Student: The target is a CHRD domain-containing protein from Alphaproteobacteria, possibly just one domain of it.

Target sequence: MGLKSFAVVSALSMFAATGSQAATANFNTALKGSNEVPPNTTTGTGEVKAVLDTSQRVLTYTITYSGLTSPVVAAHFHGPAAPGVNAPPIITITDLKSPITGTAKLTAHQEEELQAGKWYFNIHTAQNKGGEIRGQLPKE

Starting minibinder, 67 residues: MRFESDEDERLFYYYLNRFRDLRRAFERALAAGDDEGLKEVARRLFFRLQRRGLDEVAMIITEAFFL

The two are predicted to dock like this:
Amino acid sequence: MGLKSFAVVSALSMFAATGSQAATANFNTALKGSNEVPPNTTTGTGEVKAVLDTSQRVLTYTITYSGLTSPVVAAHFHGPAAPGVNAPPIITITDLKSPITGTAKLTAHQEEELQAGKWYFNIHTAQNKGGEIRGQLPKE
Amino acid sequence: MRFESDEDERLFYYYLNRFRDLRRAFERALAAGDDEGLKEVARRLFFRLQRRGLDEVAMIITEAFFL
Repeated sequence: MGLKSFAVVSALSMFAATGSQAATANFNTALKGSNEVPPNTTTGTGEVKAVLDTSQRVLTYTITYSGLTSPVVAAHFHGPAAPGVNAPPIITITDLKSPITGTAKLTAHQEEELQAGKWYFNIHTAQNKGGEIRGQLPKE
Repeated sequence: MRFESDEDERLFYYYLNRFRDLRRAFERALAAGDDEGLKEVARRLFFRLQRRGLDEVAMIITEAFFL
């Protein structure tokens, strides 16, 4: 009786550790010209609100922006990159009108990058084709 | 995909051709009409240029693939 009770306690500890994993993760940030590479002086701003369903690897996002210097020509999630570093797009936004809403299915590798804080979002405009406003997406 | 200028297009192919594996992958994707394959080559070229200190060039010449 006592030895099997010890094994159950160990298994219970393992189950408790695995059962505490969150089902969602939030990634919220402001978009500013000072975060671009190279930085710019736009007074335009934006906001990203993104929620990852970790069980399905589905990212759901809402992005708003205002006060940009010229028409929006593209918007993307980019990565992998640290703050101050550029990276190619990962997710292309097809409807650029604010508010931007959508979902994206992520690969396991993409989820790892996002959860490691290696993704950013930015908005490209006619006058700032490399990007006008940018925000890194740290896990909250 | 559409380059902003003929110069951007020439620069893209100039750098693409320096990496035989990327050039071959690009040619295969193009022949197959594989748009996702083209984007993947552009991503790989971007990072190769970035590692060589050509970040702004990398952004400019690969941008056409992500619009």

What is the site like?

Tutor: It combines strands, which carry the target's His76 and His124, with loops, which carry Pro80, Asn86, Pro88 and Lys129. Every structure and every effect on binding here is computed, not measured.

Student: I'll call the best design so far the parent. Is the binder's Phe47 to Tyr mutant worse at binding than the parent?

Tutor: Yes, it is predicted to be worse. Phe47, in helix 3, rests against the target's Pro80 and Pro88, while the mutant has no reliable placement. Those nonpolar rings probably offer a hydroxyl no partner.

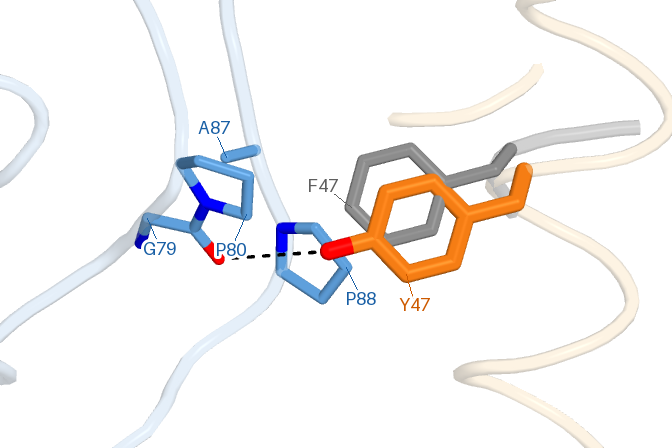
Phe47 to Tyr near the target's Pro80 and Pro88, with the old side chain gray, the new one orange and target residues blue. Each close-up shows one of several predicted models, with close polar atoms joined by dashes; only those that persist from model to model count as bonds in the text.

Student: Is Glu4 to Val with Phe47 to Arg a tighter or a looser binder?

Tutor: Much looser, by prediction, with no dependable pose. Valine cannot keep the salt bridge from the binder's Glu4 to the target's Lys129, and arginine brings charge to the prolines. Either could be responsible.

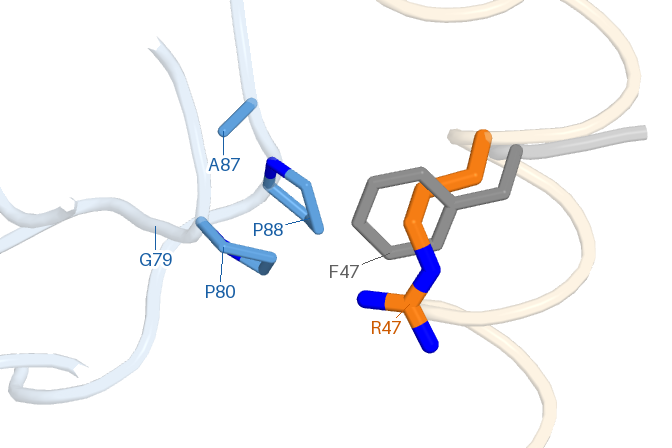
Phe47 to Arg near the target's Pro80 and Pro88.

Student: Where does Phe47 to Tyr with Gln50 to Glu stand?

Tutor: Far behind the parent in the predictions, and its position is uncertain. Gln50, in helix 3, hydrogen-bonds to the backbone of the target's Asn86. The drop exceeds that for Tyr47 alone, suggesting glutamate adds a cost.

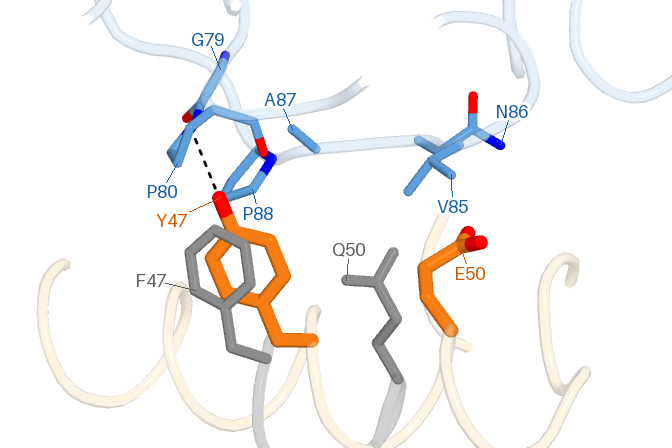
Phe47 to Tyr and Gln50 to Glu near the target's Pro80, Asn86 and Pro88.

Student: Is Phe47 to Ser with Phe66 to Tyr worse?

Tutor: Yes, far worse as modelled, with no clear docking. Serine removes the ring at 47. The binder's loop residue Phe66 lies against the target's Pro88 and Pro89, and its backbone hydrogen-bonds to His76. Both mutations add polarity beside prolines, but their effects can't be separated.

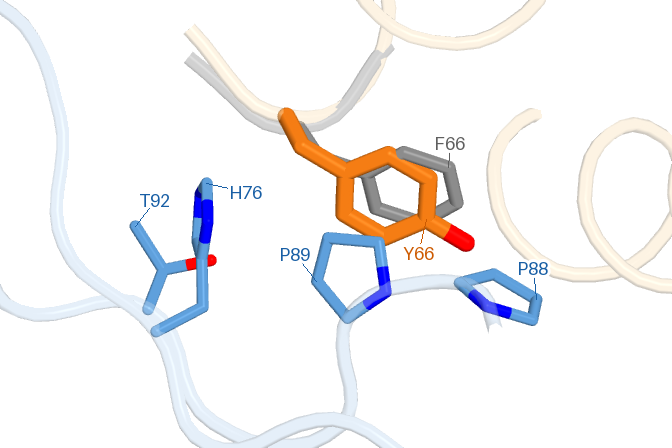
Phe66 to Tyr, overlaid on the parent's pose, near the target's His76, Pro88 and Pro89.

Student: Is Gln50 to Glu alone tighter or looser?

Tutor: Looser, the predictions say. Glu50 only grazes the target's Val85 and Asn86, perhaps because it lacks glutamine's hydrogen-bond donor. The binder's Phe47 also leaves Pro80, and Phe66's backbone bond moves from His76 to Thr92.

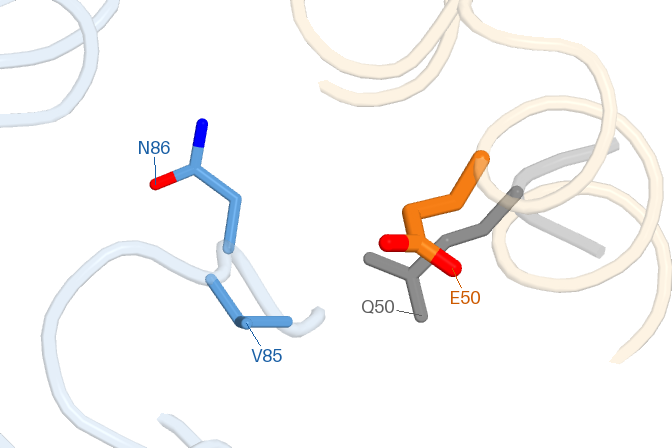
Gln50 to Glu near the target's Val85 and Asn86.

Student: Where does Glu4 to Lys stand?

Tutor: Far behind in predicted binding, without a trustworthy pose. This loop residue forms the salt bridge with the target's Lys129, so reversing its charge probably turns attraction into repulsion.

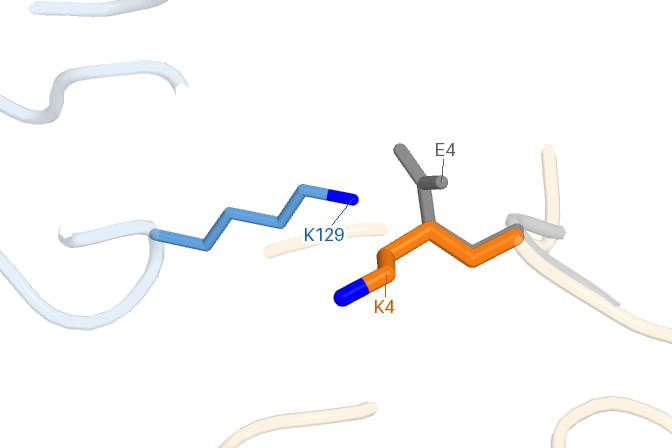
Glu4 to Lys, overlaid on the parent's pose, near the target's Lys129.

Student: Is Glu56 to Arg worse?

Tutor: Yes, it is predicted to be worse. Neither residue, in helix 4, touches the target steadily. Yet the binder's Met59 loses its contact with Asn86, and Phe66 with Pro88, so the effect may be indirect.

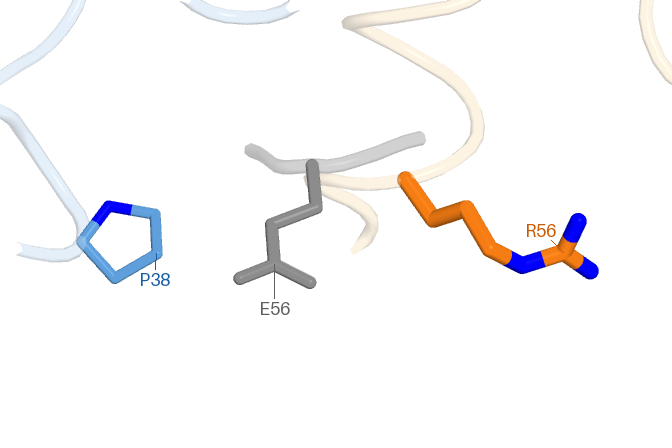
Glu56 to Arg near the target's Pro38.

Student: Is Phe47 to Ile tighter or looser?

Tutor: Tighter, as computed, so it becomes the parent. Ile47 keeps the target's Pro88 but gives up Pro80, while the binder's Leu67 gains His124 and Lys129. Arg43's hydrogen bond to Gly79 goes, as do the Gln50 and Met59 contacts with Asn86. That mixed exchange doesn't clearly explain the gain, but 47 seems to need nonpolar character more than a ring.

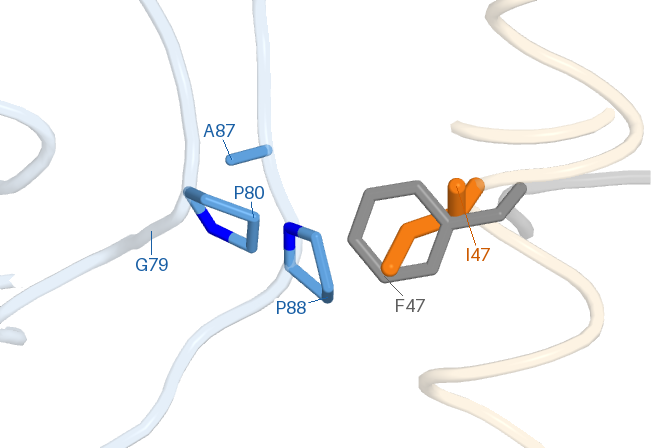
Phe47 to Ile near the target's Pro80 and Pro88.

Student: Where does Tyr13 to Arg stand?

Tutor: About level with the parent in the predictions, and it isn't kept. Neither side chain makes steady contact from helix 1, which may explain the tolerance.

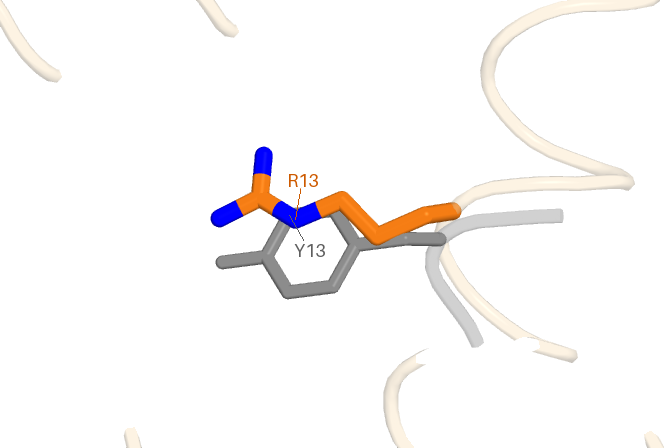
Tyr13 to Arg, with no target residue close enough to draw.

Student: Is Met59 to Val worse?

Tutor: Yes, predicted binding is far worse, and the pose is unreliable. Met59, in helix 4, only brushes the target's Gly130 in this parent, which hardly accounts for that. Short, branched valine may suit the helix poorly.

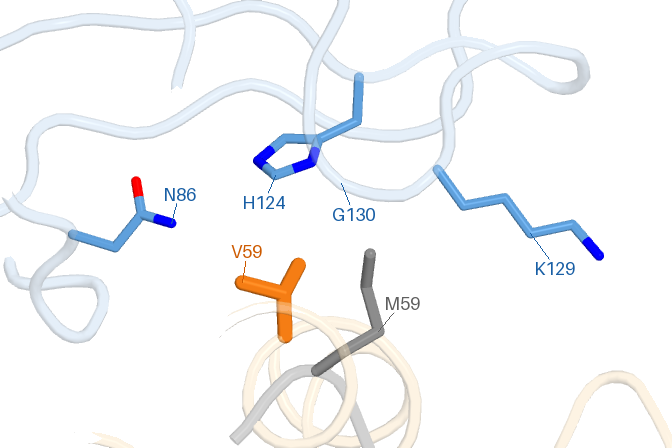
Met59 to Val near the target's Lys129 and Gly130.

Student: Is Phe46 to Tyr tighter or looser?

Tutor: Much looser, as modelled. Phe46, in helix 3, covers the target's Asn86, Ala87 and Pro88. Tyr46 loses Asn86, although the binder's Gln50 regains its hydrogen bond there. Perhaps the snug spot has no room for a hydroxyl.

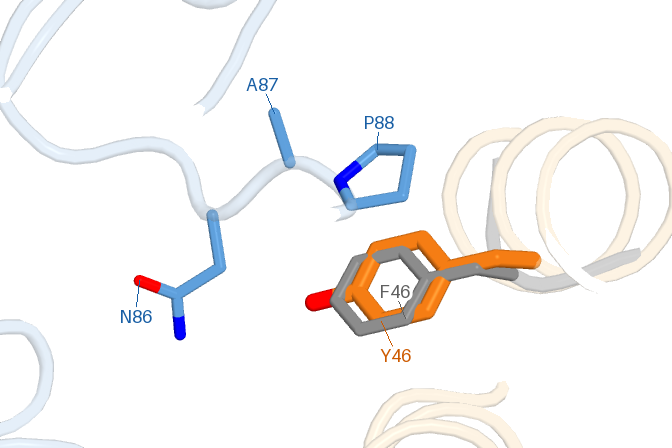
Phe46 to Tyr near the target's Asn86, Ala87 and Pro88.

Student: Where does Ile47 to Phe with Ala58 to Leu stand?

Tutor: Ahead in the predictions, making it the new parent. Phe47 reaches the target's Pro80 again alongside Pro88, and Gln50's bond to Asn86 returns. This mutant differs from the start only by Leu58, which points to leucine as the advantage. Like alanine, it has no steady target contact, so it may help by supporting helix 4 within the binder.

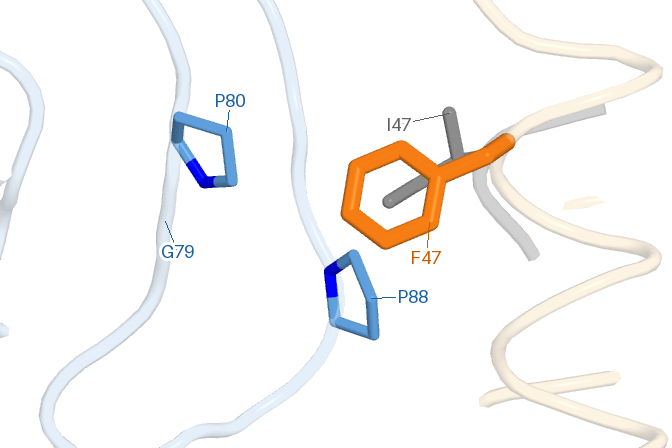
Ile47 to Phe near the target's Pro80 and Pro88.

Student: Is Glu63 to Tyr worse?

Tutor: Yes, far worse by prediction. Glu63, in helix 4, leans on the target's Lys129, whereas the mutant finds no convincing pose. A broad, rigid ring may fit badly there.

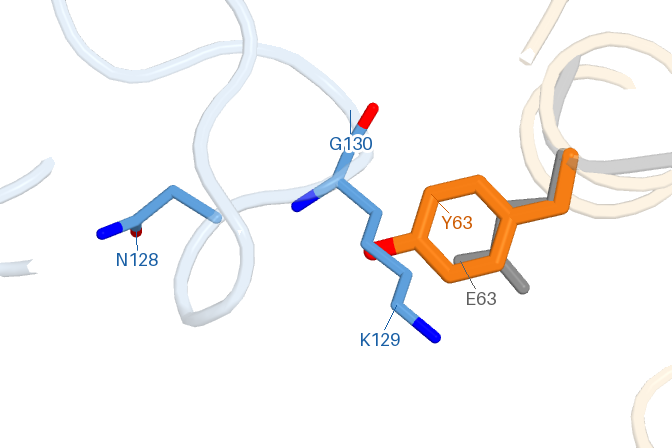
Glu63 to Tyr, overlaid on the parent's pose, near the target's Lys129.

Student: Is Arg43 to Leu with Glu63 to Gln tighter or looser?

Tutor: Much looser in the predictions, with an uncertain placement. In the parent, helix 3's Arg43 lies against the target's Pro88, and Glu63 against Lys129. Leucine shortens one side chain and glutamine neutralizes the other, but neither is tested alone.

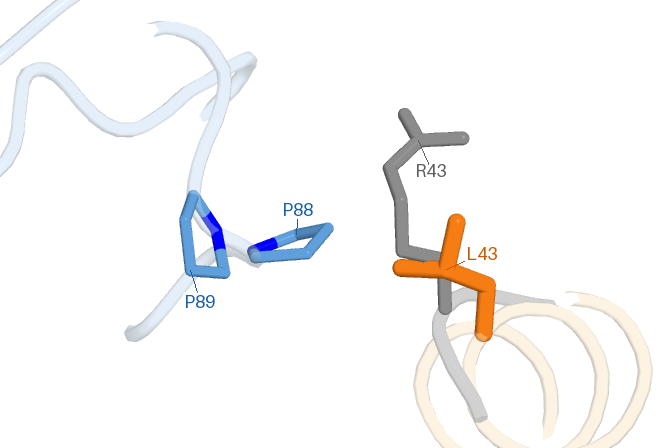
Arg43 to Leu near the target's Pro88 and Pro89.

Student: Where does Glu63 to Met stand?

Tutor: Far ahead in predicted binding, and it is carried forward. Met63 keeps the target's Lys129 and adds His124, while the binder's Leu67 releases both. Asp55 gains a hydrogen bond to Asn86, and Met59 reaches Lys129. A flexible, nonpolar chain plausibly fits against the histidine ring and lysine's hydrocarbon stem better than glutamate or tyrosine does.

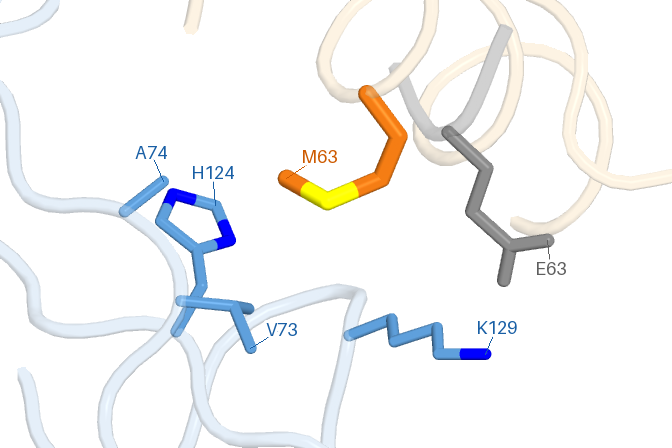
Glu63 to Met near the target's His124 and Lys129.

Student: Is Gln50 to Glu worse in this parent?

Tutor: No, it is predicted to be about equivalent, so Gln50 stays. Glu50 keeps a backbone hydrogen bond with the target's Asn86 and nestles against it instead of Val85. The binder's Arg51 loses Val85, and Asp55 its bond to Asn86. Glutamate's earlier cost therefore seems to depend on the surrounding interface.

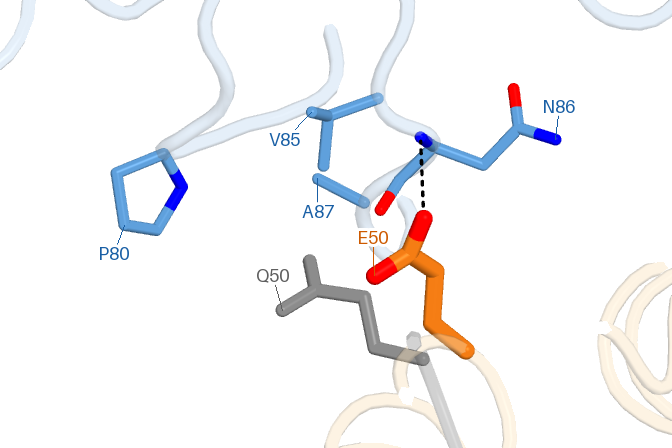
Gln50 to Glu near the target's Val85 and Asn86.

Student: Which design is best overall?

Tutor: The one carrying Ala58 to Leu and Glu63 to Met. It is predicted to bind far better than the start, with a confidently modelled interface.

Final sequence: MRFESDEDERLFYYYLNRFRDLRRAFERALAAGDDEGLKEVARRLFFRLQRRGLDEVLMIITMAFFL

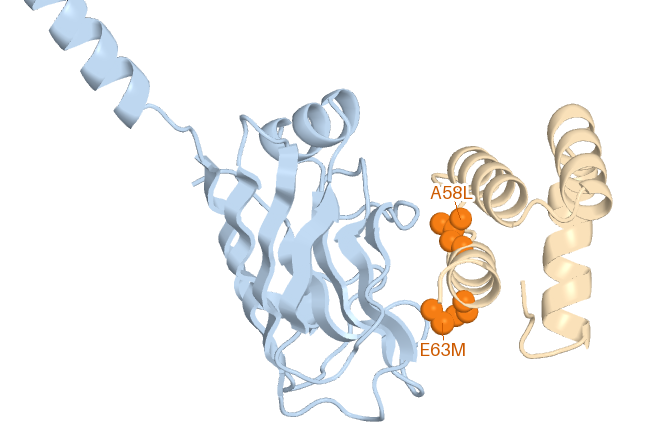
The final complex, with the target pale blue, the binder pale orange and side chains that differ from the start as orange spheres.

Student: So what does this target want from a binder?

Tutor: The predictions favor nonpolar cover for its proline-rich loops: Phe46 over Asn86 to Pro88, phenylalanine or isoleucine at 47 on Pro88, and Phe66 on Pro89. Around the target's Lys129, they favor acidic Glu4 and flexible methionines at 59 and 63, with Met63 also reaching His124. The binder's Arg43, Gln50 and Asp55 supply hydrogen bonds to Pro89 and Asn86, while Leu58 appears to help indirectly.

They disfavor tyrosine at 46, 47 or 63, positive charge at 4 or 56, and valine at 59. Glutamate at 50 is neutral at best.